Designing a minibinder for a Sphingomonas PqqD family protein

The binder covers a surface built from the target's strands and neighbouring helices. It includes an exposed strand edge, patches of aromatic and aliphatic side chains, and scattered acidic and basic residues. The target is a PqqD family protein from Sphingomonas, and the sequence used may be one domain of it.

Target sequence: MAEAEPLDAVALAVWGAALADSTLVTQSSGVIGAEVDGETVLIGVDTGRYYGFDPVGSAIWLAIATPIRVDALCAKMIAHFAGDARAITLETRTFVARLLSRGLARTAD

Starting binder sequence: SLFLEYALAFLEFLRERMRRYREARGGRESFAAFIEISPSEVLAYMRERFGDDFLDYLRVRYLASAASLEAALNAFAKEVIERELRREFRRLQ

In silico complex, binder last:
């Protein structure tokens, strides 16, 4: 992938990598969704937009149904998916950053 | 029923957008694919597929409780999701 990524994609990867391990993340209350054949379909109440996640995104989404530390979330994803642990961590953190950027997830205290 | 026909088309549209997203990434086993779709994109798709019949359906079924056609679409999409939640609960029993 030598093509320039959209600035949003690069910024989300950087933001995701910078999340503190101890940060708690969870689903926002302003979201309605369901799982359809292993994929997630959501409506963002505040945004009025529709969202879809593949099975990997769905697993992350389900794992944050209650507050979870970022490092614990990444550990769960590493245990759940076959593959390179560093790549899984990066992708998980980037996905969380994307959820946070859209208000689909929030940090919890 | 008309609801079921339209609900399946709505879900198919979302799945097609997911497929295109994965193809654009070179077919890699996708980490956490994430698509975002506006109401206007959904309306355009449904109008292309069903013509004015879908729009008329929204007006009859949802517009009495909605300020606009996009709000009526959102009410429809909410009902689709709520019915899928009920199906998921039945599967888990």
């Amino acid at each position: 992938m030598a093509e320039a990524e959209p600035l949003d994609a690069v910024a989300l990867a950087v933001w995701g990598a910078a999340l503190a391990d101890s940060t708690l993340v969870t689903q926002s209350s302003g979201v309605i969704g369901a799982e359809v054949d292993g994929e997630t379909v959501l409506i963002g109440v505040d945004t009025g937009r529709y969202y879809g996640f593949d099975p990997v995104g769905s697993a992350i989404w389900l794992a944050i149904a209650t507050p979870i530390r970022v490092d614990a979330l990444c550990a769960k994803m590493i245990a759940h998916f076959a593959g390179d642990a560093r790549a899984i961590t990066l992708e998980t953190r980037t996905f969380v950053a994307r959820l946070l950027s859209r208000g689909l997830a929030r940090t919890a205290d | 029923s008309l609801f079921l026909e339209y609900a399946l088309a709505f879900l198919e549209f979302l799945r097609e957008r997911m497929r295109r997203y994965r193809e654009a990434r070179g077919g890699r086993e996708s980490f956490a694919a994430f698509i975002e779709i506006s109401p206007s994109e959904v309306l355009a798709y449904m109008r292309e597929r069903f013509g004015d019949d879908f729009l008329d359906y929204l007006r009859v079924r949802y517009l009495a409780s909605a300020a606009s056609l996009e709000a009526a679409l959102n009410a429809f999409a909410k009902e689709v999701i709520e019915r899928e939640l009920r199906r998921e609960f039945r599967r888990l029993q």

The binder has 93 residues and meets the target through helices, a loop and a short strand. All structures and outcomes here come from computation, not from experiment. Each trial changes the current lead, meaning the best binder so far, and is compared with it.

What does M18R/F34Y/M46F do to the starting design? It gives a poorer predicted binder. In the first helix, Arg18 gives up methionine's contacts with target Phe53 and Asp54 and takes over binder Arg15's salt bridge to target Glu39. On the strand, Tyr34 loses target Leu99, Arg102 and Leu104, perhaps because its hydroxyl fits that largely greasy pocket badly. Position 46 stays off the interface. No single change can be blamed.

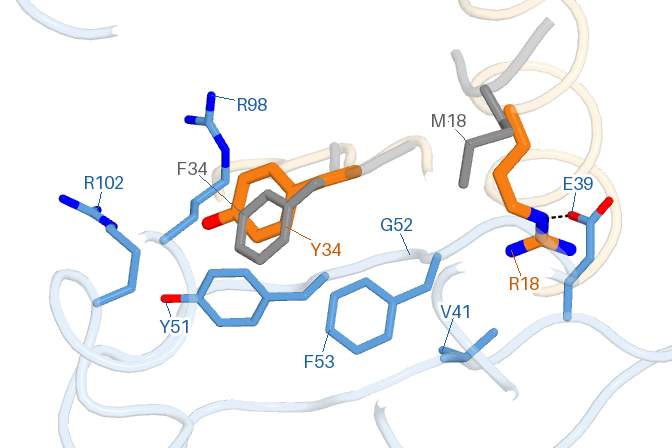
F34Y and M18R near target Glu39, Phe53 and Arg102, with old side chains gray, new ones orange and target residues blue. The close-ups each come from a single predicted structure, whose polar contacts are dashed; the text follows the consensus of the predictions, so the two can differ.

How does A24G, in the first helix, compare? Computed binding is about the same, and the starting design remains the current lead. Neither alanine nor glycine makes steady contact with the target here.

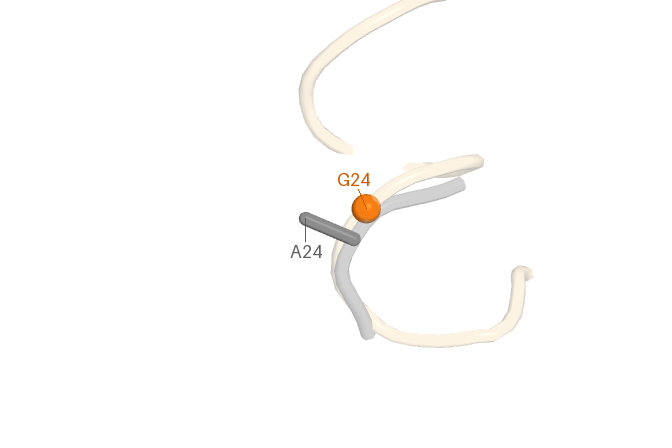
A24G, with no target residue close enough to be drawn.

What follows from N74K in the fourth helix? The modelled interface deteriorates. Asn74 hydrogen-bonds to target Tyr50, whereas the longer lysine reaches target Ile43 and the backbone of Val45. The new contacts apparently do not make up for the bond to the tyrosine.

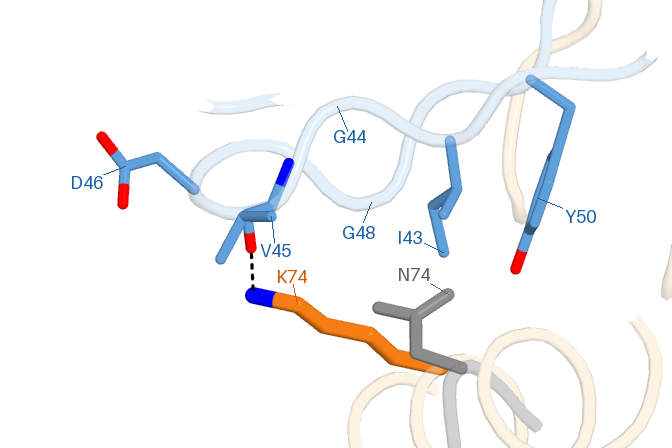
N74K with target Ile43, Val45 and Tyr50.

And I37V, on the binder's strand? This is a better predicted binder and becomes the current lead. Valine keeps the backbone hydrogen bond to target Tyr50 and now also rests against that residue. Being one carbon smaller but still branched and suited to a strand, it may let the chains sit closer.

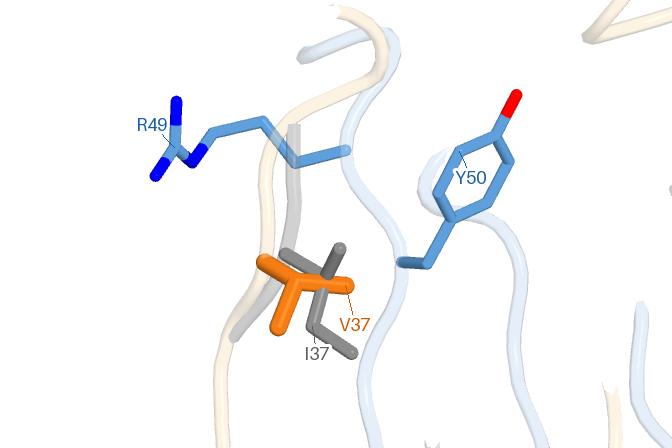
I37V beside target Arg49 and Tyr50.

Where does F10L/L14R/L73T take the design? Computed binding goes down. In the first helix, Leu10 still touches target Tyr50, and Arg14 keeps target Val41 while adding a salt bridge to Glu39. In the fourth, the small, polar Thr73 no longer reaches target Tyr50, and binder Pro39 and Asn74 lose their contacts with it too. Thinner cover over that ring is a plausible cause.

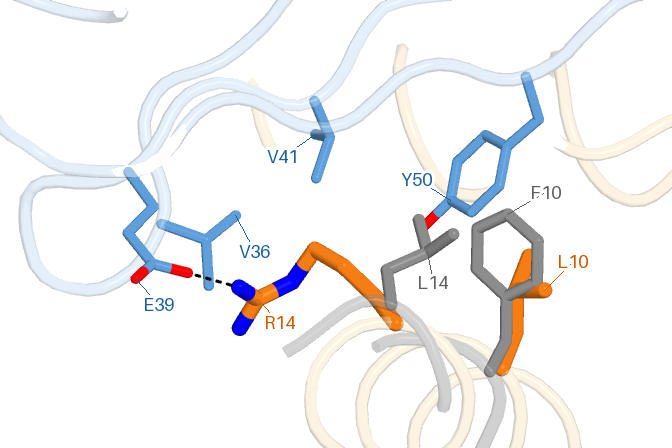
L14R and F10L with target Val36, Glu39, Val41 and Tyr50.

What about A77V in the fourth helix? The modelled interface improves, and the change joins I37V in the current lead. Alanine touches target Tyr50, while valine spans both Tyr50 and Ile43, probably filling spare hydrophobic space. New hydrogen bonds also join binder Glu36 to target Tyr51, and the backbone of binder Asn74 to target Tyr50.

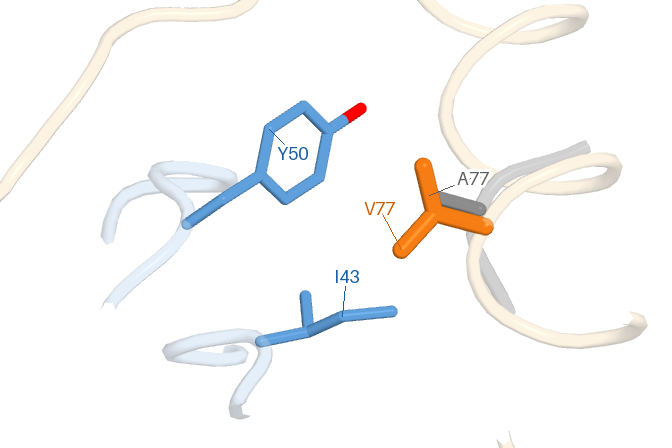
A77V with target Ile43 and Tyr50.

How does E36M/I81A/E84D fare? It is far less likely to bind, by the model. On the strand, uncharged Met36 cannot keep glutamate's salt bridges to target Arg49 and Arg102, and the hydrogen bond to Tyr51 goes as well. In the fourth helix, Ala81 falls short of target Ala34, Val41 and Ile43, and Asp84 leaves target Val36. Charge pairing and hydrophobic contact are lost together.

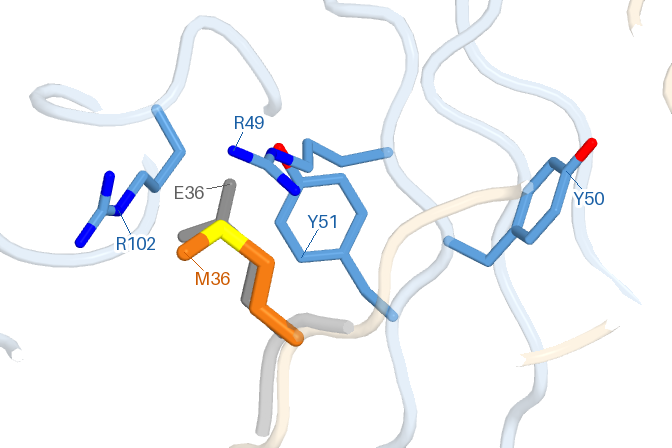
E36M with target Arg49, Tyr51 and Arg102.

What is the effect of A32L, in the loop before the strand? Computed binding falls. Leucine retains alanine's contacts with target Val56 and Phe95 and adds Glu91, while binder Phe10 comes away from target Tyr50. The contacts do not clearly explain the decline.

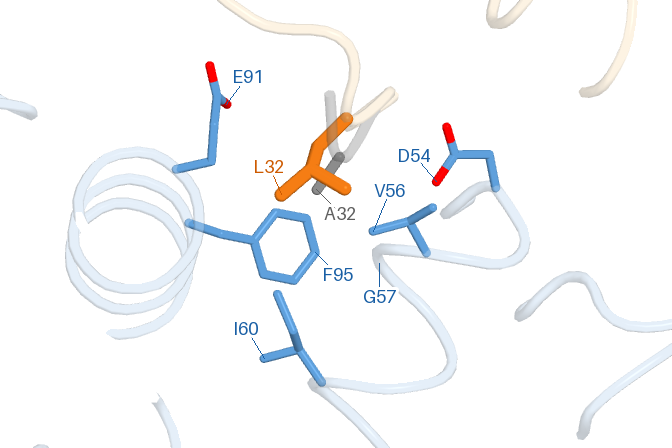
A32L among target Val56, Glu91 and Phe95.

What comes of F10V/R22N/A33K? The result is a poorer predicted binder. In the first helix, Val10 is too short to touch target Val41 and Tyr50 as phenylalanine does, and Asn22 loses arginine's salt bridge to target Asp54. Lys33 in the loop preserves alanine's backbone hydrogen bonds to target Asp54 without adding a salt bridge. The helix changes seem the likelier causes.

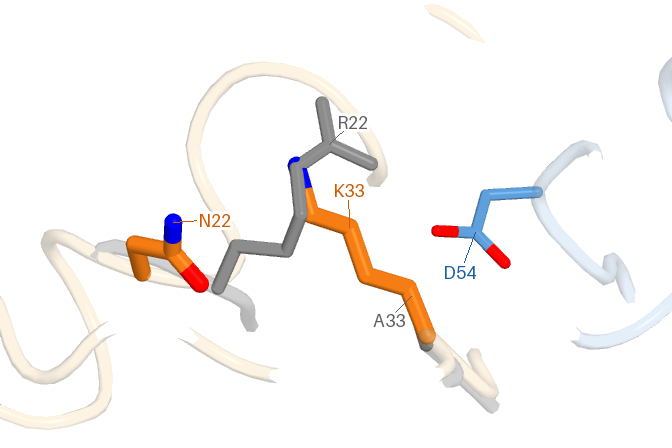
A33K and R22N around target Asp54.

How does the model judge S30R/I35R/L85A? The modelled interface deteriorates sharply. Loop position 30 only grazes target Val56 with either side chain. On the strand, Arg35 keeps the backbone bond to target Gly52 but loses isoleucine's close fit against it, and in the fourth helix Ala85 hardly reaches target Ala34. Such small target residues probably need the binder to supply hydrophobic bulk.

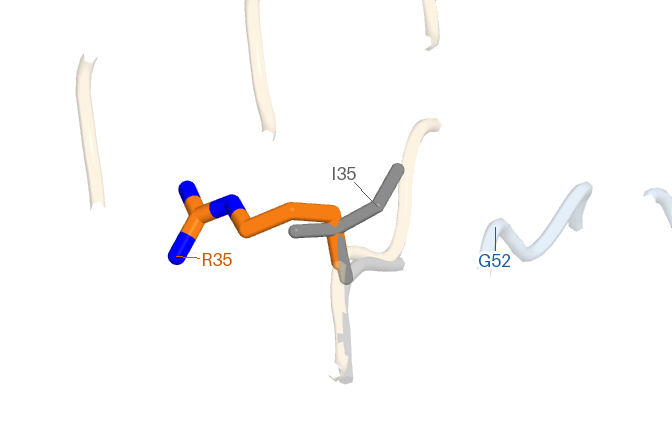
I35R next to target Gly52.

What happens with A32M? Computed binding is essentially unchanged, so the current lead stays. Methionine adds target Ile60, Glu91 and Thr92 to alanine's contacts, while binder Phe10 loses target Tyr50 and binder Ile81 loses target Ala34. Its flexible chain may fit more easily than forked leucine, but a longer reach brings no net gain.

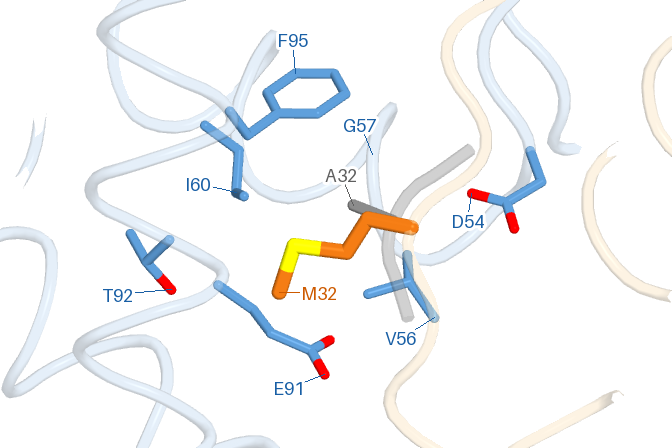
A32M among target Val56, Ile60, Glu91, Thr92 and Phe95.

Next, what does F34W/E36Q/L85G do? It makes a much poorer predicted binder. Trp34 touches the same target residues as phenylalanine. Neutral Gln36 hydrogen-bonds to target Arg102 but forfeits the salt bridges to it and Arg49. Gly85 has little contact with target Ala34 and may loosen the helix. The missing charge is a suspect, though the larger ring cannot be cleared.

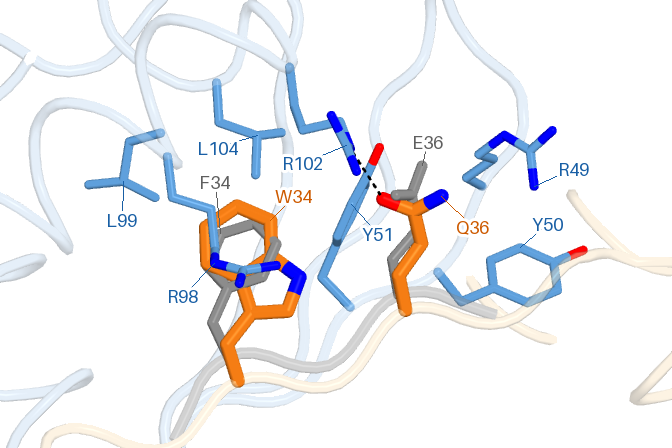
F34W and E36Q with target Arg49, Tyr51, Leu99 and Arg102.

What of E29N/F34D/I35L? Computed binding drops steeply. Asp34 forms salt bridges with target Arg98 and Arg102 but abandons Tyr51, Leu99 and Leu104. Leu35 keeps isoleucine's contacts with target Gly52, and loop position 29 remains peripheral. The likeliest reading is that ion pairs at the pocket's rim cannot replace a ring inside it.

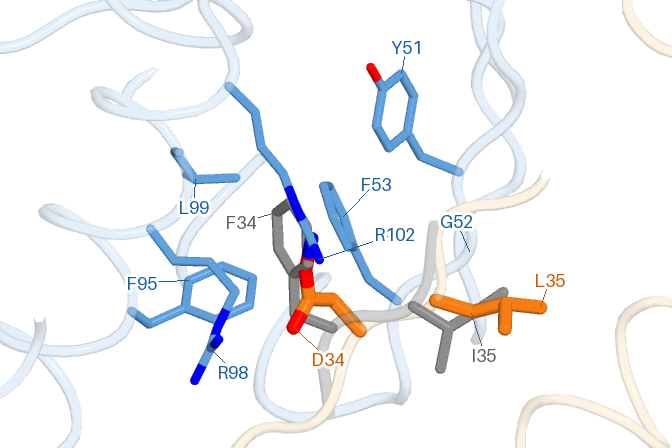
F34D and I35L with target Gly52, Phe95, Arg98 and Arg102.

What does E84D do alone? The modelled interface is about as good as before, and the change is not kept. The shorter acid again loses target Val36, and binder Leu85 slips off target Ala34. This suggests that the large decline with E36M/I81A/E84D comes mainly from position 36, position 81 or both.

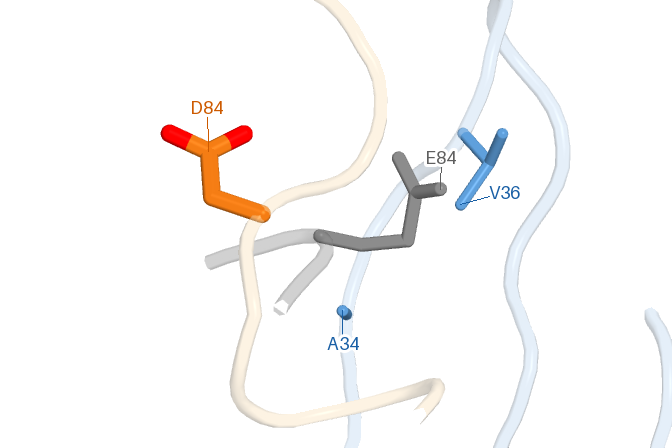
E84D near target Ala34 and Val36.

How does M18R/F31Y/F34Y turn out? The design is much less likely to bind, by the model. Arg18 pairs with target Glu39 but leaves Gly52 and Phe53. In the loop, Tyr31 keeps target Glu91 and adds Val56. Tyr34 again loses target Leu99, Arg102 and Leu104. M18R and F34Y have now been paired in two declines, so their effects remain entangled.

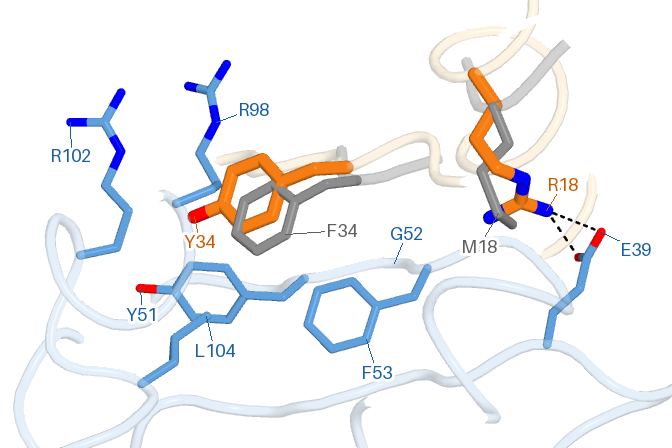
F34Y and M18R with target Glu39, Phe53, Arg102 and Leu104.

What results from M18I/A32P/E84L? Computed binding goes up, and all three changes enter the current lead. Ile18 keeps target Gly52, Phe53 and Asp54 while letting go of Glu39. Pro32 adds target Ile60 to Val56 and Phe95, and may stiffen the loop. Leu84 replaces a charge with a hydrophobic chain that covers target Ala34 as well as Val36. Each is plausible as a benefit, but none is tested alone.

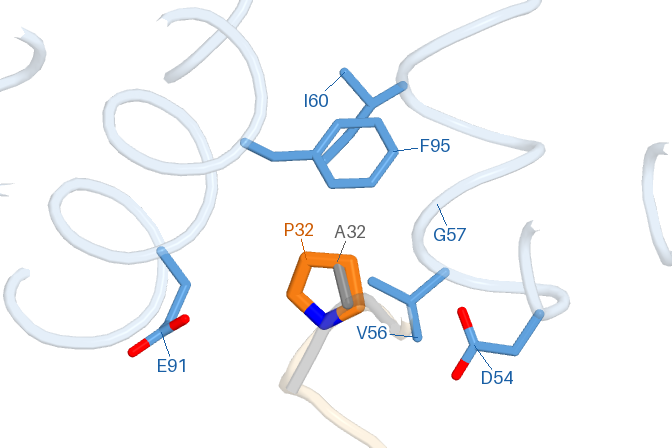
A32P among target Val56, Ile60 and Phe95.

What is the outcome of I18R/P32A/L84V? The modelled interface gets worse. Arg18 once more trades contact with target Gly52 and Phe53 for a salt bridge to Glu39, and Ala32 loses target Ile60. Val84 touches the same residues as leucine, which points tentatively to the other changes.

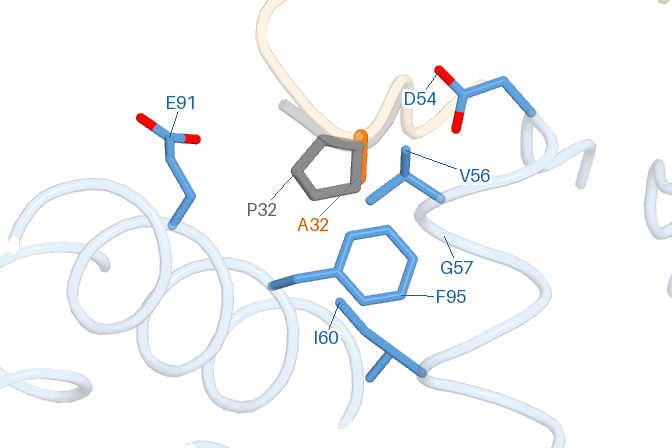
P32A with target Val56, Ile60 and Phe95.

How does A67R, in another binder loop, affect things? Predicted binding holds level, and the current lead stands. Neither side chain has a lasting contact with the target, so the added charge has no evident partner there.

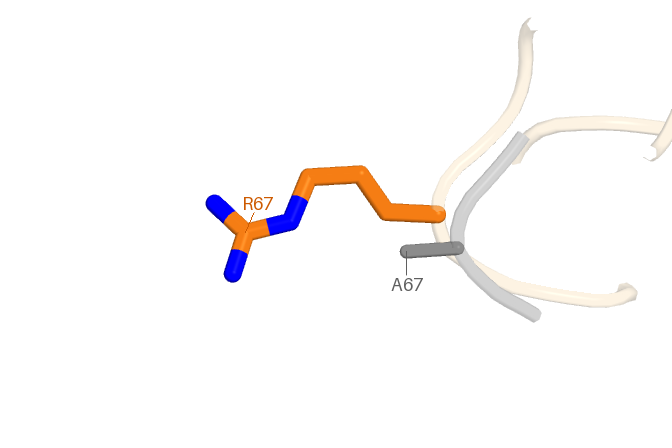
A67R, with no target residue near enough to show.

What does L11Y/P32A/E36L produce? It is a far poorer predicted binder. In the first helix, Leu11 only brushes target Val36 and Val41, whereas tyrosine lies against both and hydrogen-bonds to the Val36 backbone and to Glu39. However, Ala32 loses target Ile60, and Leu36 loses the salt bridges to target Arg49 and Arg102 and the hydrogen bond to Tyr51. Binder Glu41 also parts from target Arg49. Leaving those arginines unpaired probably outweighs any gain.

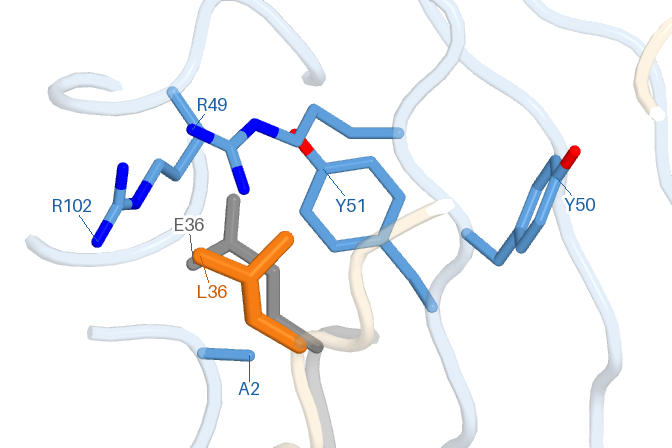
E36L with target Arg49, Tyr51 and Arg102.

The best design overall carries M18I/A32P/I37V/A77V/E84L. It is a far better predicted binder than the start, and the model is confident in its interface.

Final binder sequence: SLFLEYALAFLEFLRERIRRYREARGGRESFPAFIEVSPSEVLAYMRERFGDDFLDYLRVRYLASAASLEAALNAFVKEVIERLLRREFRRLQ

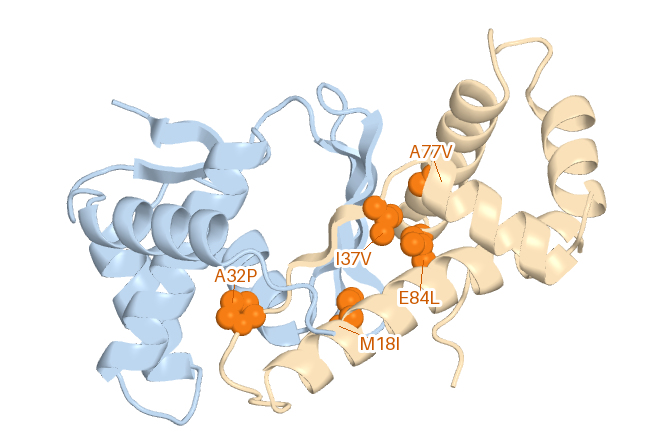
The final complex, with the target pale blue, the binder pale orange and the side chains that differ from the start as orange spheres.

The predictions favor a binder strand that pairs its backbone with target Tyr50 and Gly52, using branched hydrophobic residues such as Ile35 and Val37. On that strand they favor Phe34, in the pocket lined by target Phe53, Phe95, Leu99 and Leu104, and an acid at position 36, between target Arg49 and Arg102. Every trial replacing either residue lowers computed binding, although always alongside other changes.

The clearest gains come from binder Val37 and Val77 against target Tyr50, with binder Asn74 supplying a hydrogen bond nearby. With less direct evidence, the predictions favor hydrophobic side chains at binder positions 10, 73, 81, 84 and 85, covering target Tyr50 and the patch from Ile32 to Ile43. The same holds for binder Ile18 against target Phe53, and Pro32 against target Val56, Ile60 and Phe95.

They disfavor leucine at binder position 32, lysine at 74 and, within combined changes, arginine at 18 and small residues at 10, 81 or 85. Above all, the predictions advise against trading a well-seated hydrophobic side chain for a new salt bridge, or removing the acid that serves the target's arginines.